# Changing a nanobody against the RsbU N-terminal domain-containing protein

The target was a bacterial phosphoserine phosphatase RsbU N-terminal domain-containing protein.

Target sequence: MEKTGLCYEYVDLLRDYLESPEELDLYNASLLGKEFIRKGIGPEDIIEMHYKSIRKIFEEICPADEKDAFLKSFRILLEVMMAYGMAYKHYLDSVVPGSGR

Starting nanobody, numbered sequentially along the chain: QVQLQESGGGLVQAGGSLRLSCAASGSTSGIKAMGWYRQAPGKEREFVAGILDVDFTDYADSVKGRFTISRDNDTVYLQMNSLKPEDTAVYYCAAAVRVGPRGREYEEYWGQGTQVTVSS

This is the structural model for those sequences.
């Protein structure tokens, strides 16, 4: 599986949002969350990539307000993982008897 | 536009090593990922290794532990150790370039390929 294609899209999304937050970035984050589950990319890979990306990006841009920069990066991760989780729950409700109360 | 030039291919005995290089030129500021693919005769092209403009790398399972991808500015290297006859293929460099300031649009560029032949 070629997961580098979705990975560099995620990295660019982080950079865009950290530089100039826009609502389109949050929408694109949700789309990536759905794409990750469709491509079989697990949450452990997404989290590892996020951590590695933030370490390098913060070294490159040296944000003046580190708390604000971290919260922005986490907002993108949250949006991705919320979309991922909702898509996964829908899958479980459709194939696992009794999983949905 | 981006041009990719591979070098470093050749003939080597099994167990040996080779180092491939891929130099990118042209409008390189938009390159977000570079990597290597290979194609053996009669087979489909397959992913070998990739590197992002952050320190994130990925490898095909068949080469993990034997191959190492690295980058220095616009040049990407593939160190290939413990080579096996099944590594024989034409190796292609590829780059993903972001087109536009925001969004999910990327273009892929490919080199001409370099032959790697591993004799038993």

All structures and binding outcomes here are computational predictions, and none has been measured.

## L52G and R98Q

Binder L52, in CDR2, rested against target C7 and Y8, while R98, in CDR3, formed salt bridges with target D12 and D16. Changing both was computed to be strongly unfavorable. The candidate had no reliable bound position, perhaps because it gave up both nonpolar bulk and a positive charge.

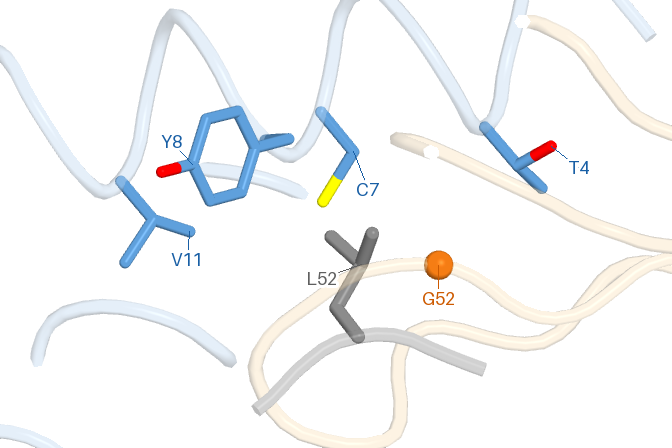
L52G near target C7 and Y8, with the old side chain gray, the new one orange and target residues blue. Here and below, any dashes link polar atoms that lie close in one sampled model; only those that persist from model to model count as bonds in the text.

## F56Y

Binder F56, in CDR2, touched target C7 and K52. Tyrosine was computed to be favorable, and this candidate became the incumbent. Y56 lay against target E48 and M49, and binder V54 gained contact with target S53. A hydroxyl-bearing ring may suit this partly polar patch.

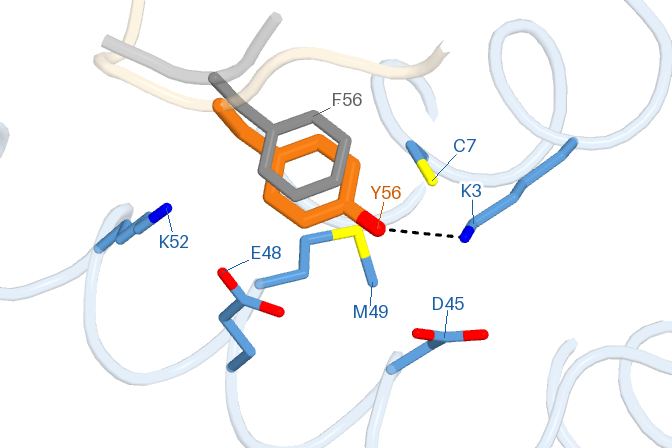
F56Y among target C7, E48, M49 and K52.

## R104Q

In CDR3, binder R104 formed salt bridges with target E9 and E35. Glutamine was computed to be roughly neutral and was not kept. It only grazed target E9, L13, D16 and N28, suggesting that those bridges brought little net benefit.

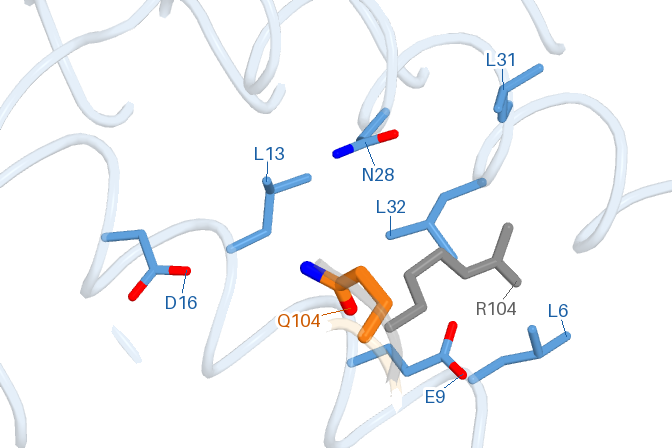
R104Q near target E9, L13, D16 and N28.

## R98Y

Tyrosine replaced binder R98, the partner of target D12 and D16. The computed effect was highly unfavorable. No dependable complex emerged, plausibly because a neutral ring cannot stand in for a positive charge beside two carboxylates.

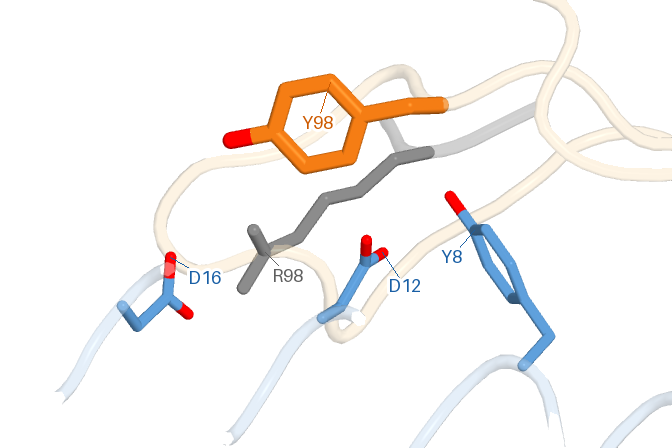
R98Y beside target Y8, D12 and D16.

## K32S and Y56F

Binder K32, in CDR1, touched target Y8 and paired with D12, close to the like charge of R15. Binder Y56 contacted target E48 and M49. Together the changes were computed to make little difference, so the incumbent stayed.

S32 retained target Y8 and hydrogen-bonded to D12, while F56 added target C7 and K52. Binder R98 lost its bridge to D12. Gains and losses may have cancelled.

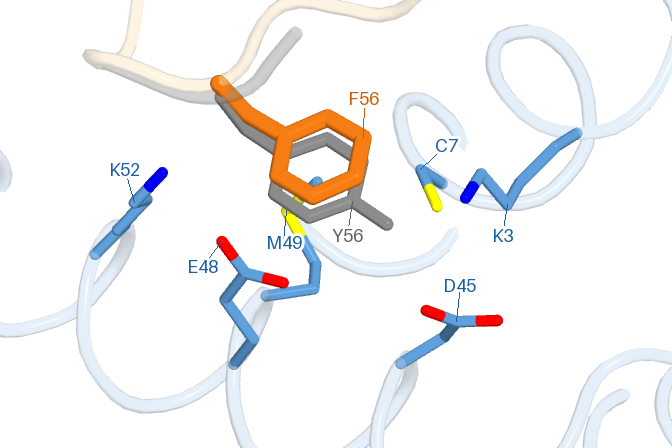
Y56F among target C7, E48, M49 and K52.

## R98K and R104H

Binder R98 bridged target D12 and D16, and R104 bridged target E9 and E35. Replacing both was computed to be unfavorable. K98 kept only the D16 bridge, and H104 made no lasting contact. Poorer charge pairing was a likely cause, though neither change was tested alone.

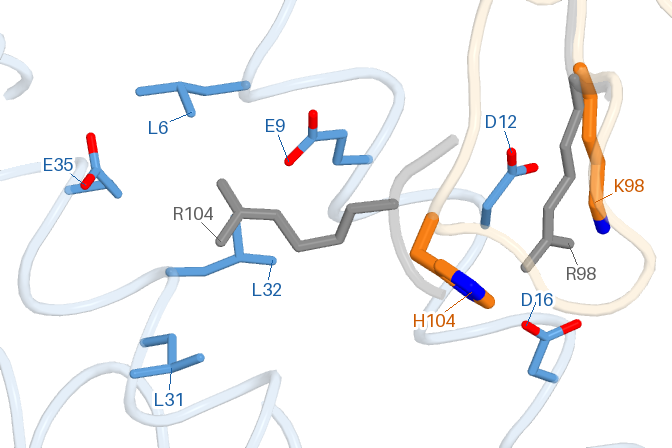
R98K and R104H near target E9, D12, D16 and E35.

## A96V and R102K

Within CDR3, binder A96 touched target Y8, while R102 bridged target D16, E22 and D25 and hydrogen-bonded to the D16 and S20 backbone. The pair was computed to be favorable, and both changes were carried forward.

V96 reached target M1 as well as Y8, and K102 kept the E22 and D25 bridges. Binder L52 gained target M49, and R104 traded target E9 for D16. Fuller nonpolar packing may have helped, but neither change could be credited separately.

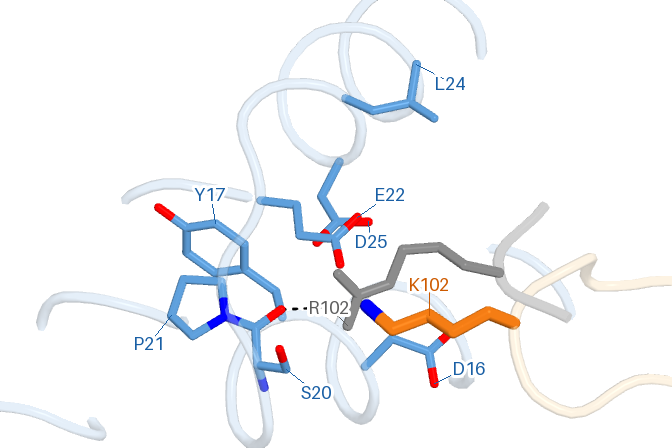
R102K near target D16, S20, E22 and D25.

## Y56F and K102R

Binder Y56 now touched target L6, E48, M49 and K52, and K102 engaged target D16, S20, E22 and D25. Reverting both was computed to be strongly unfavorable.

R102 kept the lysine's partners, but F56 shifted to target C7, V11 and K52. Binder F47 and L52 lost target L6, and V54 lost target S53. The damage therefore seemed to centre on CDR2 packing.

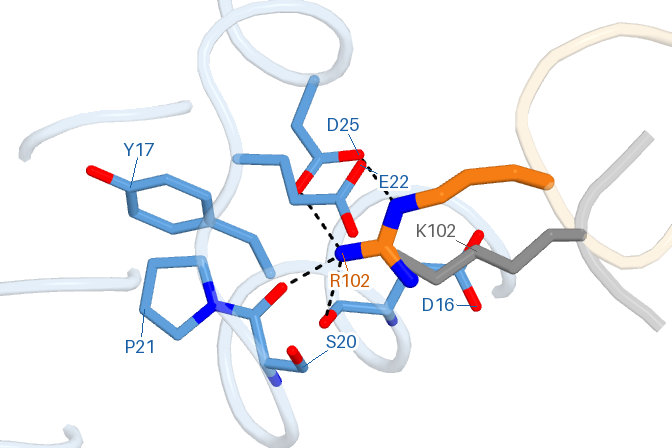
K102R near target D16, S20, E22 and D25.

## Y56F and V96I

This candidate altered binder Y56, which met target L6, E48, M49 and K52, and V96, which met target M1 and Y8. It was computed to be unfavorable. F56 touched target K3, E48 and M49, while I96 kept only Y8. Binder F47 and L52 again lost target L6, hinting that this leucine mattered.

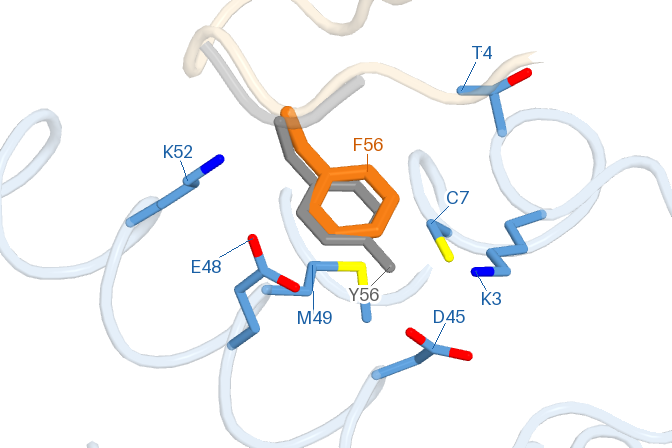
Y56F among target K3, E48, M49 and K52.

## I51R and G100R

Binder I51, in CDR2, only brushed target L6, and G100, in CDR3, had no consistent partner. Two arginines were computed to be favorable and joined the incumbent.

Neither made a new contact, although binder R104 switched from target D16 back to E9. The contacts did not explain the gain; general attraction to the acidic surface was one possibility.

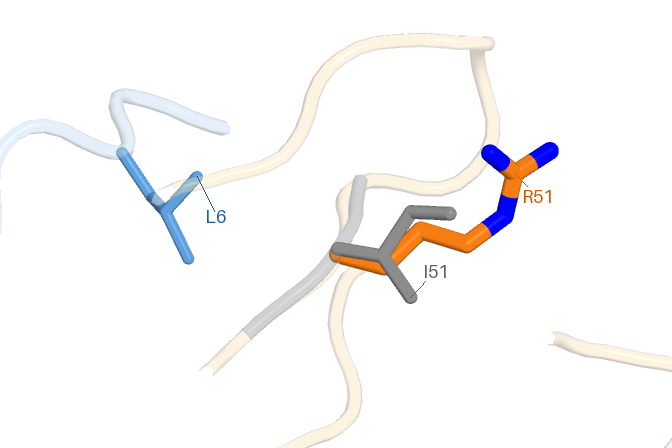
I51R near target L6.

## Y56H and R98F

Binder Y56 lay against target L6, E48 and M49, and R98 paired with target D12 and D16. The computed result of changing both was severely unfavorable. The nanobody could not be placed with confidence. Losing the charge at 98 fitted earlier candidates, though histidine may have contributed.

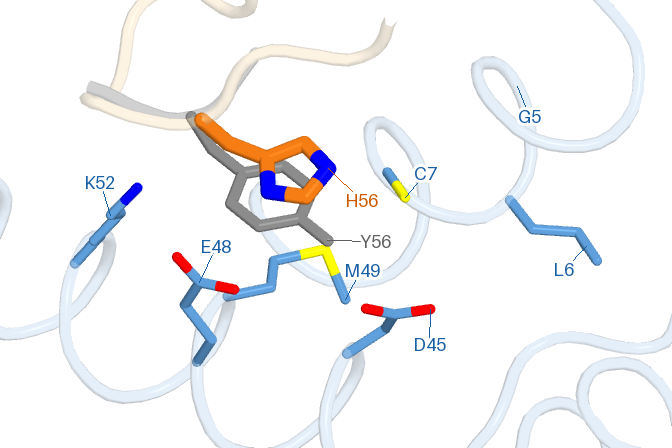
Y56H among target L6, E48 and M49.

## R98Y in the updated incumbent

Binder R98, still bridging target D12 and D16, was again changed to tyrosine. This was computed to be strongly unfavorable, and no convincing complex formed. The added arginines at binder positions 51 and 100 apparently could not replace a precisely placed charge.

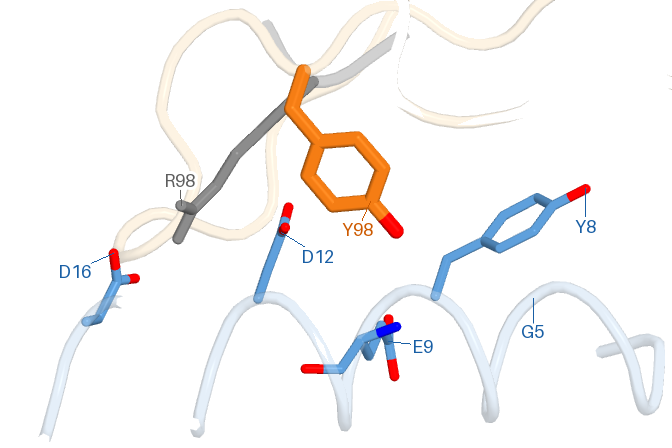
R98Y beside target Y8, E9, D12 and D16.

## L52M and D53W

Binder L52 nestled against target L6, C7, Y8 and M49. Its neighbour D53 paired with target R15, close to the like-charged D12. This candidate was computed to be highly unfavorable.

M52 retained only C7 and Y8, W53 touched R15 without a salt bridge, and binder Y56 lost target L6. Disturbed packing, the missing bridge or both could have been responsible.

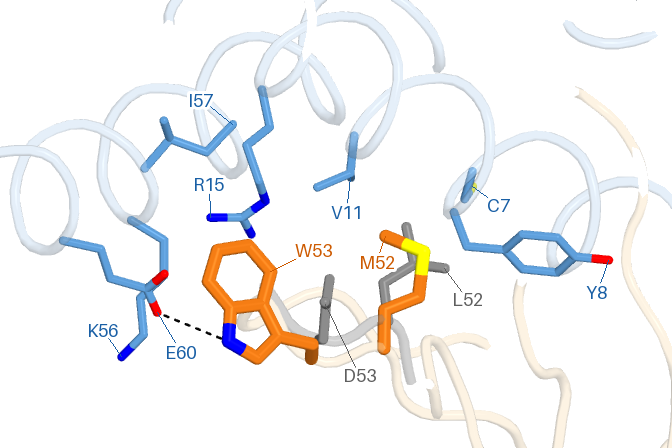
L52M and D53W near target C7, Y8 and R15.

## D55N

In CDR2, binder D55 scarcely reached target K52. Asparagine was computed to be about neutral and was not adopted. Its contact was equally faint, so charge there probably mattered little.

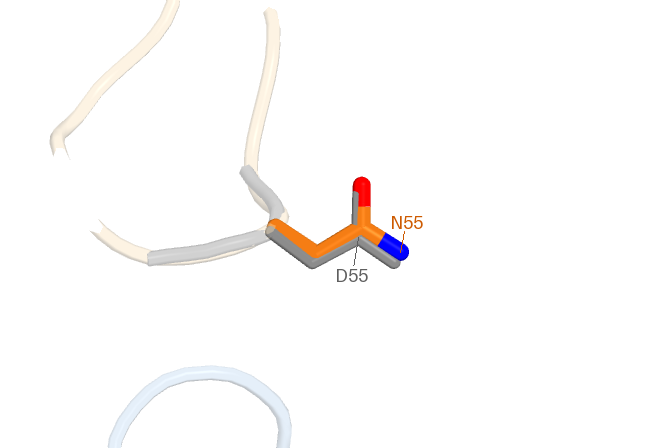
D55N, with no target residue close enough to draw.

## K102Y and Y106F

Binder K102 touched target D16 and hydrogen-bonded to its backbone. Y106, also in CDR3, rested on target Y8 and E9 and hydrogen-bonded to D12. The combination was computed to be strongly unfavorable.

Y102 found no stable partner, while F106 kept its packing but lacked the hydroxyl for D12. Either lost hydrogen bond, or the lost charge, may have been costly.

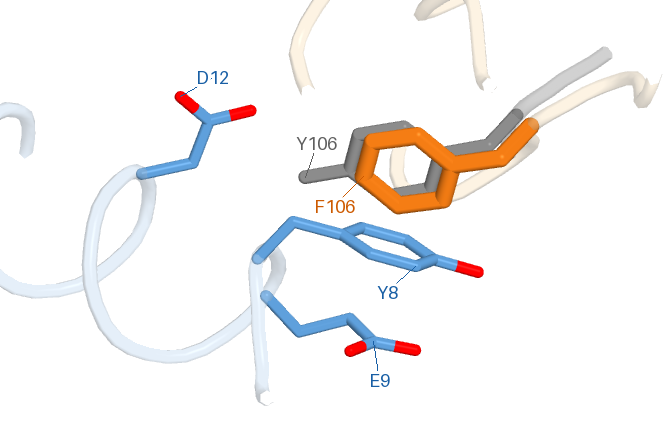
Y106F beside target Y8, E9 and D12.

## G50Y and K102V

Binder G50, in CDR2, skimmed target L6, and K102 held target D16. Changing both was computed to be unfavorable. Y50 reached target T4, V102 had no steady partner, and binder L52 and Y56 lost target L6. Crowding by the new ring may have compounded the loss of lysine.

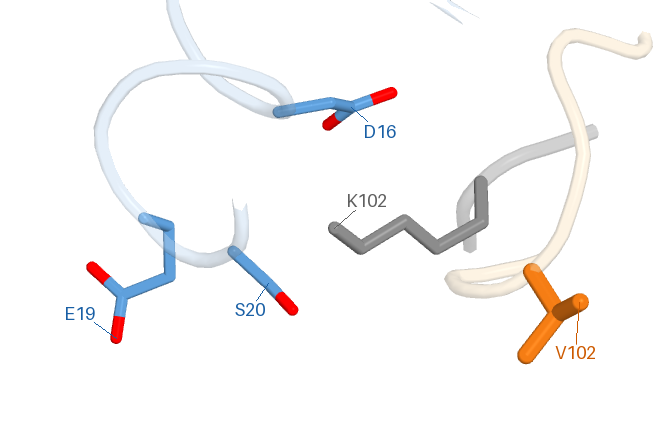
K102V near target D16, E19 and S20.

## Y106L

Leucine replaced binder Y106, which touched target Y8 and E9 and hydrogen-bonded to D12. This single change was computed to be highly unfavorable. L106 kept only Y8, and binder L52 lost target L6 and M49. The tyrosine may thus have steadied the wider interface.

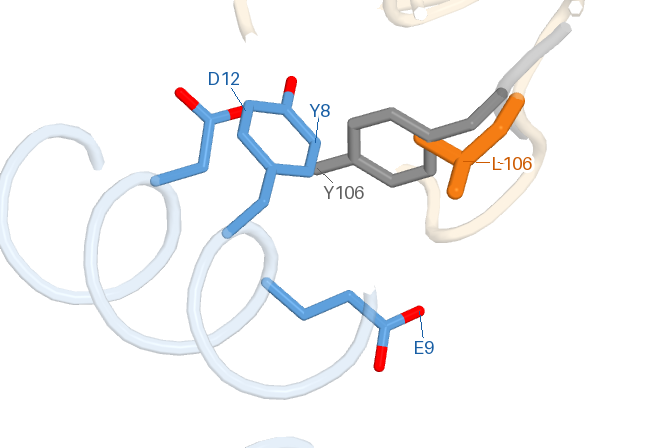
Y106L beside target Y8, E9 and D12.

## The final design and what the target favors

The best design carried I51R, F56Y, A96V, G100R and R102K. It was computed to be far more favorable than the start, with a confidently predicted interface.

Final sequence: QVQLQESGGGLVQAGGSLRLSCAASGSTSGIKAMGWYRQAPGKEREFVAGRLDVDYTDYADSVKGRFTISRDNDTVYLQMNSLKPEDTAVYYCAAVVRVRPKGREYEEYWGQGTQVTVSS

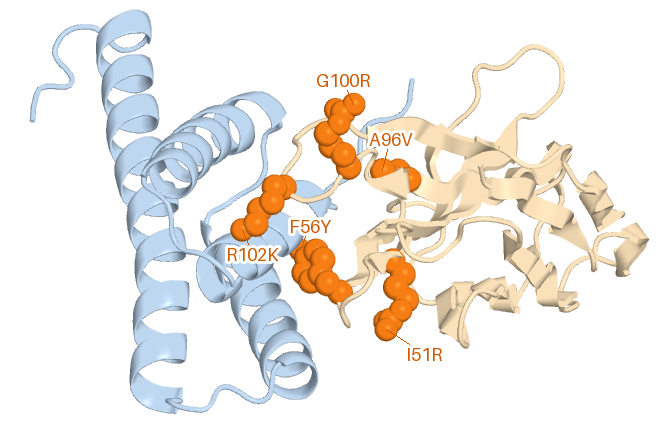
The final complex, with the target pale blue, the binder pale orange and side chains that differ from the start as orange spheres.

Against the target's acidic helix, the predictions favored binder arginine at 98 to bridge target D12 and D16, and tyrosine at 106 to cover target Y8 and E9 and hydrogen-bond to D12. They also favored lysine at 102, beside target D16, and valine at 96, on target Y8, although both were changed only in pairs.

Around target L6, C7, Y8 and M49, the preference was for close packing by binder leucine at 52 and tyrosine at 56, with aspartate at 53 facing target R15. Phenylalanine at 56 matched tyrosine only alongside K32S. Binder positions 55 and 104 tolerated neutral amides, and arginines at 51 and 100 helped as a pair.

The predictions argued most consistently against an uncharged residue at binder position 98. They also discouraged replacing Y106, and combinations that removed the charge at 102 or pulled CDR2 away from target L6.